Q: The target is subunit E of the A-type ATP synthase from Saccharolobus solfataricus, and the binder is a 69-residue minibinder.

Target: MDFEQLLDKSLNKVREEIKTELSKSLDEAIKLLNEGHNKIVQEYSQRINELIVKTKEEIEGEKARLEVENKRTLLVEKEYWINKVYERVLGKIGEVVKTKEYKDAIENIISKEIKEIREEKVTIYCSPNDKLMIEKIVGNNKNVTVKTDEKMLGGIKIYFERSGLTRDFSLKLILDQVFDSMRGKISDMLFGGK

Starting binder: SVVDEIIAELRFRFAAKASSFEAARRVREELLASLRREGDDKGARLIAAIMDNLARAVRAEQERQRRNN

Structure prediction before any mutation:
């Protein structure tokens, strides 16, 4: 091997070493840029996802709050209408107490509950409007006292003085029982209908 | 209307509690006729069913009284 061949061989070896080191440096630079780019993209993606989750939680919280408020508002509206129905029924009680069946029912109660009582004093409580009718039905029975109660809508209450027993035939008691038993139908007519 | 139905039920229960069975029956018949005139078939079926239950209860009470006598 002469001197020129040895020199060419050495120069080519240096060239290959330079290409290798330069390629290494480029690969490292590309790797660092890619790592930096991916890290930034991942950080922004994570931050966006956190905002999405937070916003979804806030929306679900607001939906739950609105659902509770809507239910509360509906319950208030239902109670208003139910009370309005009750008031209208109260307004019609005057028609009920004027009927023949009402008077016949009062006569039956007094006949049935009082005729078998011979020595016990009783007090009949009634509305002021019914007093004269009830006094006529009772007649001259010395054991019966008729008193009015301005709070009574109709019917009678019979107080047995010896036993301390009260028999309640008031219209208010029966109305409240009817209203409670029909509450589902009232609600359906007001809110569940088409 | 529902107010009229509540009043009819009040009249019925008061008459029944007072043992005025003929008055109670008459109140039910009035309600049934009114519901049929209005075309309220659902209401009419309900009232007719209640009247049937009442008739059975009255019959059972009459049988009980007959046994006790």
């Amino acid at each position: 091997m002469d001197f020129e061949q040895l020199l060419d061989k050495s120069l080519n070896k240096v060239r290959e070493e330079i290409k290798t080191e330069l390629s290494k440096s480029l690969d490292e630079a590309i790797k660092l840029l890619n790592e930096g780019h991916n890290k930034i993209v991942q950080e922004y993606s994570q931050r966006i996802n956190e905002l999405i989750v937070k916003t979804k939680e806030e929306i679900e919280g607001e939906k739950a709050r609105l659902e509770v408020e809507n239910k509360r508002t509906l319950l208030v509206e239902k109670e208003y209408w139910i009370n309005k129905v009750y008031e209208r029924v109260l307004g019609k009680i005057g028609e009920v107490v004027k009927t023949k069946e009402y008077k016949d029912a009062i006569e039956n109660i007094i006949s049935k509950e009082i005729k078998e009582i011979r020595e016990e004093k009783v007090t009949i409580y009634c509305s002021p409007n019914d007093k004269l009718m009830i006094e006529k039905i009772v007649g001259n029975n010395k054991n019966v006292t008729v008193k009015t109660d301005e709070k009574m809508l109709g019917g009678i209450k019979i107080y047995f003085e010896r036993s301390g027993l009260t028999r309640d035939f008031s219209l208010k008691l029966i109305l409240d029982q009817v209203f409670d038993s029909m509450r589902g139908k009232i609600s359906d007519m007001l809110f569940g209908g088409k | 209307s529902v107010v009229d139905e509540i009043i009819a039920e009040l009249r019925f229960r008061f008459a029944a509690k007072a043992s005025s069975f003929e008055a109670a029956r008459r109140v039910r018949e009035e309600l049934l006729a009114s519901l049929r005139r209005e075309g309220d078939d659902k209401g009419a079926r309900l009232i007719a069913a209640i009247m049937d239950n009442l008739a059975r209860a009255v019959r059972a009470e009459q049988e009980r009284q007959r046994r006790n006598n």

What is the site like?

A: It is mostly helical, with hydrophobic side chains bordered by charged ones. All structures and binding outcomes discussed here are computed, not measured. Each variant is compared with the parent sequence, the best design up to that point.

Q: What does I6V do in the binder's first helix?

A: It is predicted to bind more weakly. I6 rests against target V89, F179, M182 and I186. Valine may fill that space less well, but the variant cannot be placed reliably, so its contacts are unknown.

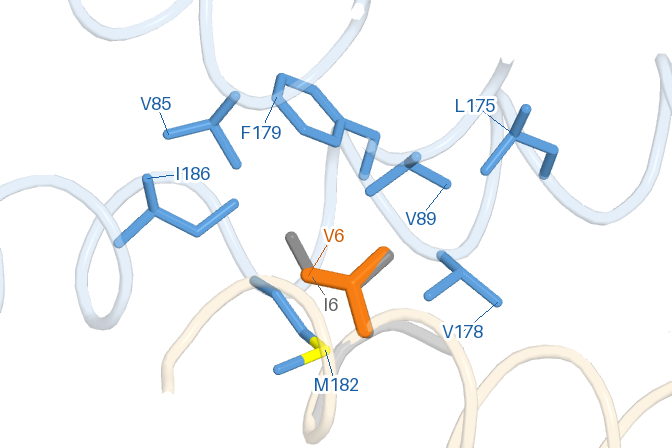
I6V, with the old side chain gray, the new one orange, and target residues including V89, F179 and M182 blue. Dashes in these pictures mark polar contacts in a single prediction; only those that persist from model to model count as bonds in the text.

Q: And S19N, in the loop after that helix?

A: Predicted affinity falls. S19 hydrogen-bonds to target K112. The larger asparagine might disturb this, though there is no dependable structure to check.

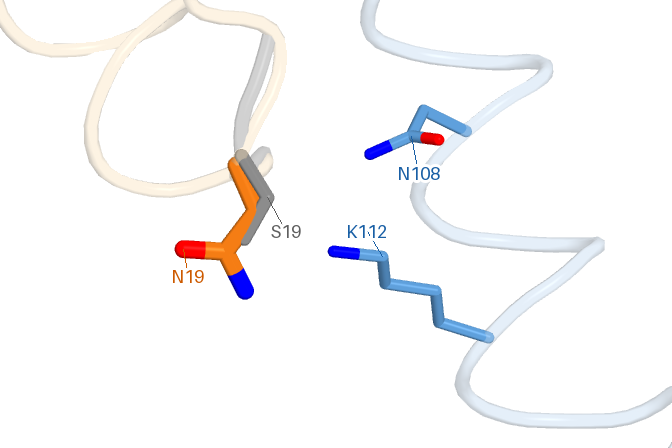
S19N beside target N108 and K112.

Q: How about D4E?

A: It ranks worse. D4 forms a salt bridge with target K92. Glutamate keeps the charge and adds length, so reach may matter, but its binding mode is uncertain.

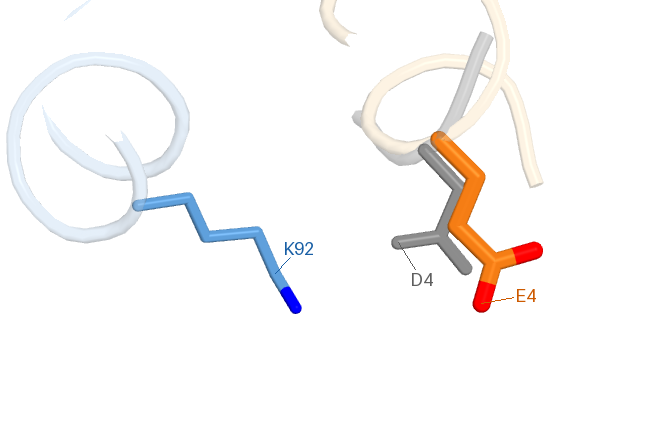
D4E with target K92.

Q: What happens with V2F?

A: It comes out behind in the prediction. V2 lies against target I186 and M189, where a ring may be too bulky. Again, no trustworthy arrangement emerges, and the start remains the parent sequence.

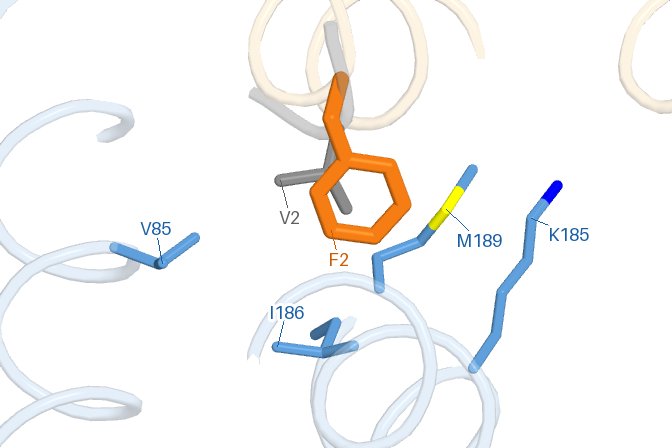
V2F near target V85, I186 and M189.

Q: What about E5Q/R13N/S19G?

A: Predicted binding is about the same. Q5 replaces a salt bridge to target K185 with a hydrogen bond and touches M189. N13 keeps target V178 but loses the hydrogen bond to S181. G19 gives up target K112, while its backbone bonds to N108. Binder E9 also leaves target V178. These changes may offset one another, and none is kept.

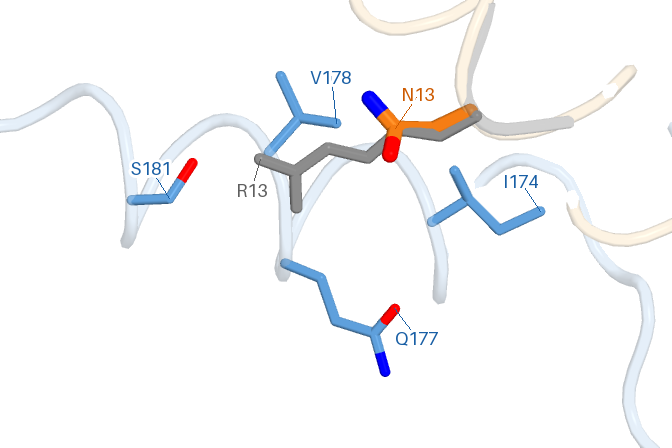
R13N with target Q177, V178 and S181.

Q: And E9V/R13H/L46D?

A: This variant is predicted to bind far more tightly and becomes the parent sequence. V9 touches target V178 and M182 as glutamate did, but without placing a charge against them. H13 loses arginine's hydrogen bond to target S181 and lies against I174 as well as V178. In the third helix, L46 had no stable target contact, while D46 sits near the like charge of target D188.

A better match to the hydrophobic surface is a plausible explanation, but no single mutation can take the credit.

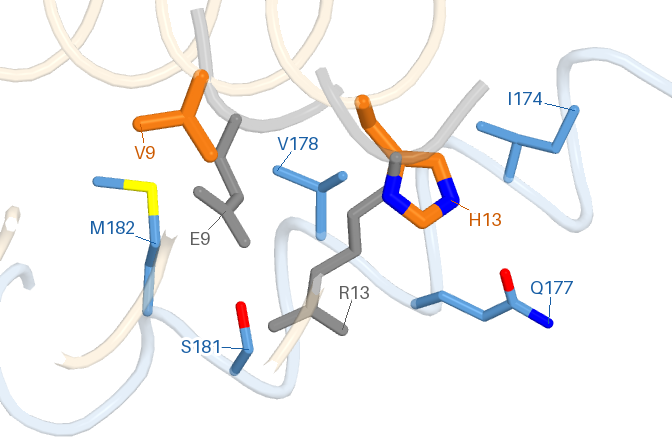
R13H and E9V with target I174, V178 and M182.

Q: What does G43Q do in the third helix?

A: It is predicted to destabilize the complex. Glycine only grazes target K185, whereas glutamine lies against it and forms a hydrogen bond. Meanwhile, binder E5 loses its salt bridge to that lysine, and binder I50 loses target S181. The new bond may cost more than it provides.

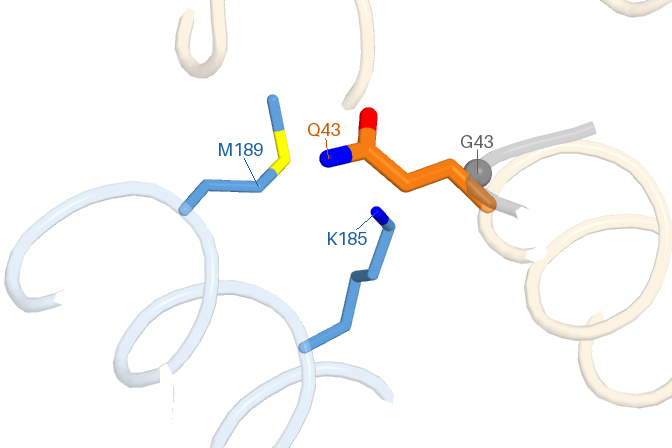
G43Q near target K185 and M189.

Q: And E5Q alone?

A: Predicted affinity hardly moves, so the parent sequence stays. The salt bridge to target K185 disappears, and Q5 only brushes that lysine and M182. The bridge therefore looks dispensable, and its loss alone probably does not explain G43Q.

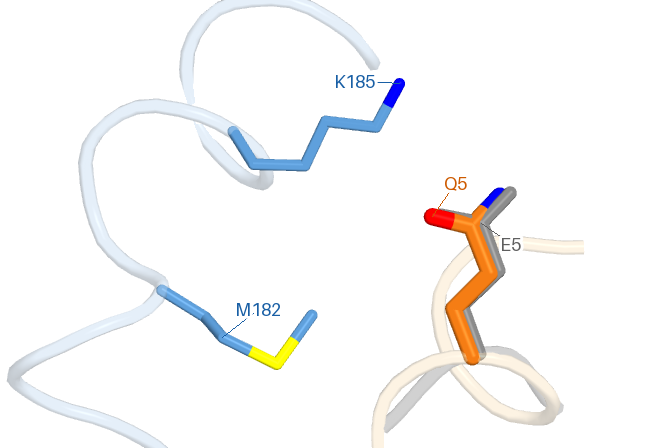
E5Q with target M182 and K185.

Q: How does I6V fare in the current parent sequence?

A: It ranks slightly better and is carried forward. Valine keeps target V89 and M182 while dropping F179 and, in this comparison, I186. Those contacts do not explain the gain. The same mutation ranks worse in the starting binder, so its effect appears to depend on the surrounding sequence.

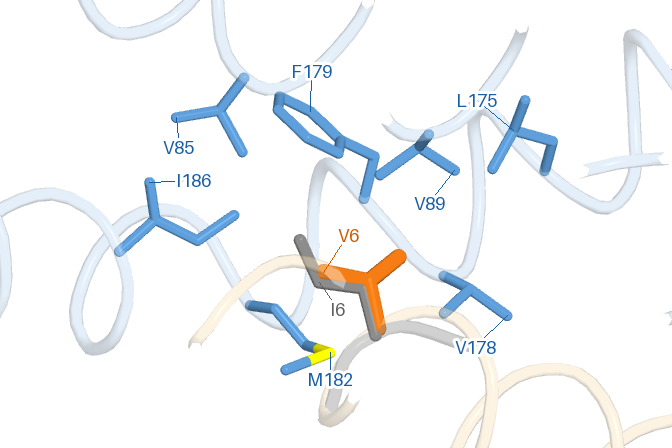
I6V among target V89, F179, M182 and I186.

Q: What about V6L/A15N/N69H?

A: Predicted affinity falls sharply. In the parent sequence, V6 meets target V89 and M182, A15 meets target E101, and the terminal N69 skims target E116. The variant has no reliable placement. Leucine might fit poorly, or asparagine might weaken the first helix, but the effects cannot be separated.

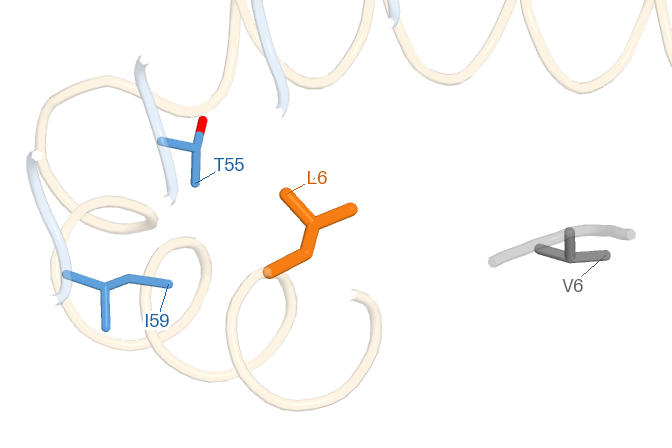
V6L, with the old binder laid onto the new pose and target T55 and I59 drawn.

Q: And A15L?

A: It comes out ahead in the prediction and joins the parent sequence. Like alanine, leucine contacts target E101, and it may cover more of that side chain's nonpolar stem while still suiting a helix. Elsewhere, binder H13 gains a hydrogen bond to target Q177, and binder E5 and I7 reach target M189 and V89, respectively. Binder L10 loses target V96, I174 and V178, so the benefit may involve a wider resettling of the helix.

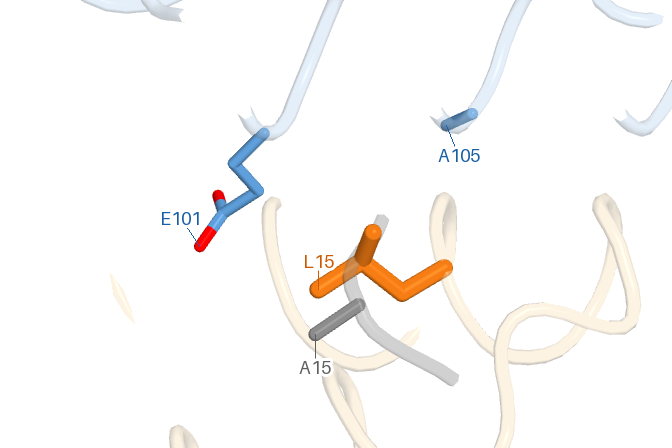
A15L beside target E101 and A105.

Q: What does K17Q do?

A: It ranks about level and is not kept. Lysine lies along target F169 and I174, while glutamine retains only I174. Neither the charge nor the F169 contact seems essential here.

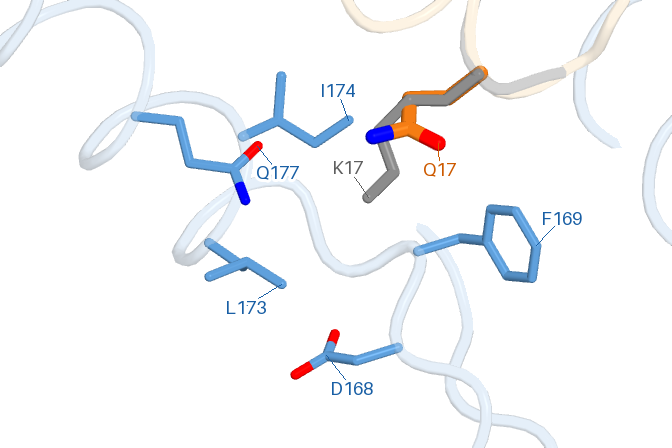
K17Q with target D168, F169 and I174.

Q: How about Q65W, late in the third helix?

A: The prediction is essentially unchanged, and Q65 stays. Glutamine touches target R167, and tryptophan adds target F160 and L165. Binder R66 also comes near the like charge of target K112, which might cancel any benefit from the extra packing.

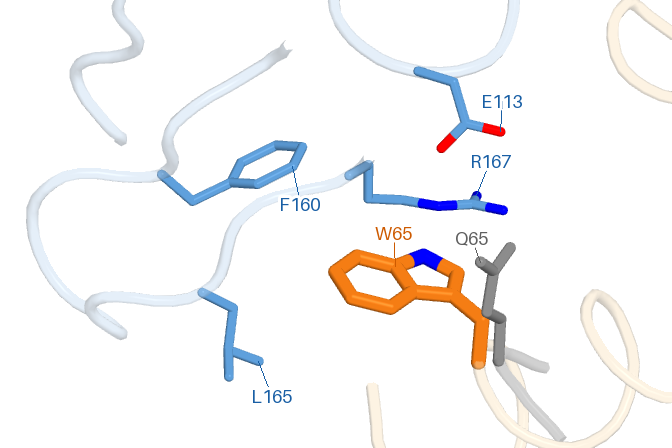
Q65W near target F160, L165 and R167.

Q: And V6I/I7M/H13L?

A: It is predicted to bind about as tightly as the parent sequence, which stands. I6 adds target F179, while M7 keeps target V89 and K92 but loses V96. L13 preserves packing against target I174 and V178 without the hydrogen bond to Q177, which binder K17 now supplies. Together, these hydrophobic replacements seem tolerated.

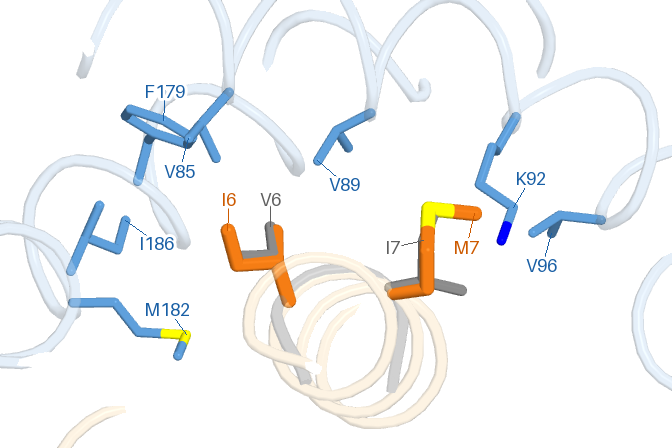
V6I and I7M with target V89, K92, V96 and F179.

Q: What about V2I/V6I/K17A?

A: It comes out neither ahead nor behind in the prediction and is not adopted. I2 trades target V85 for K185, I6 again reaches target F179, and A17 largely withdraws from target F169 and I174. Added packing may balance that loss, or each change may matter little.

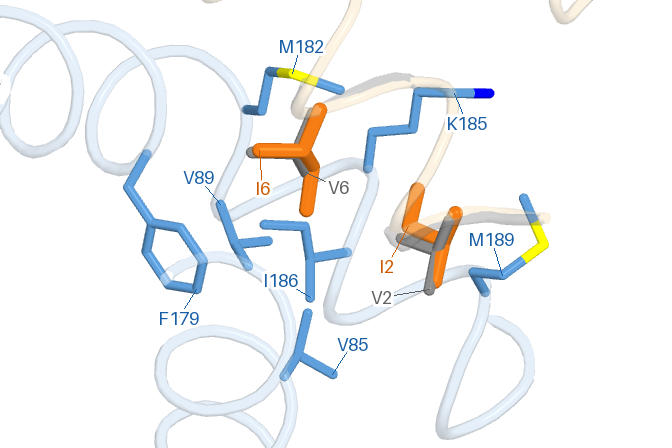
V6I and V2I with target V85, F179, I186 and M189.

Q: Which design ranks best overall?

A: The one carrying I6V/E9V/R13H/A15L/L46D. It is predicted to bind far more tightly than the start, and its interface is modelled with confidence.

Final binder: SVVDEVIAVLRFHFLAKASSFEAARRVREELLASLRREGDDKGARDIAAIMDNLARAVRAEQERQRRNN

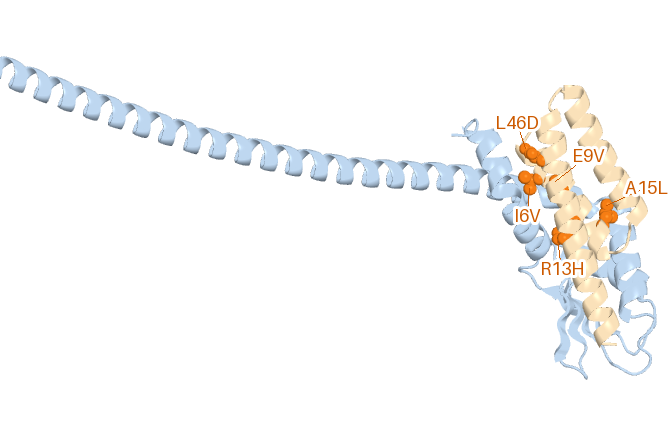
The whole final complex, with the target pale blue, the binder pale orange and side chains that differ from the start as orange spheres.

Q: What does this target want from a binder?

A: The predictions favor a helix with a largely hydrophobic face. Binder V2, V3, V6 and I7 supply aliphatic side chains to the patch around target V89 and I186. Binder V9, L10 and H13 continue along target I174, L175, V178 and M182, while binder F14 and A18 meet target A105 and I109. Uncharged residues at binder positions 9 and 13 are favored as part of E9V/R13H/L46D, and leucine is favored over alanine at 15. Position 6 takes valine or isoleucine, depending on context.

At the edges, binder D4 and R11 pair with target K92 and E101, and binder S19 and S20 hydrogen-bond to target K112 and N108. For unvaried positions, such as binder F14, the evidence is modelled contact alone.

The predictions disfavor V2F, D4E and S19N, at least in the starting binder, and G43Q and V6L/A15N/N69H in later parent sequences. They are more tolerant at binder positions 5, 17 and 65, where gaining or losing a contact need not change predicted affinity.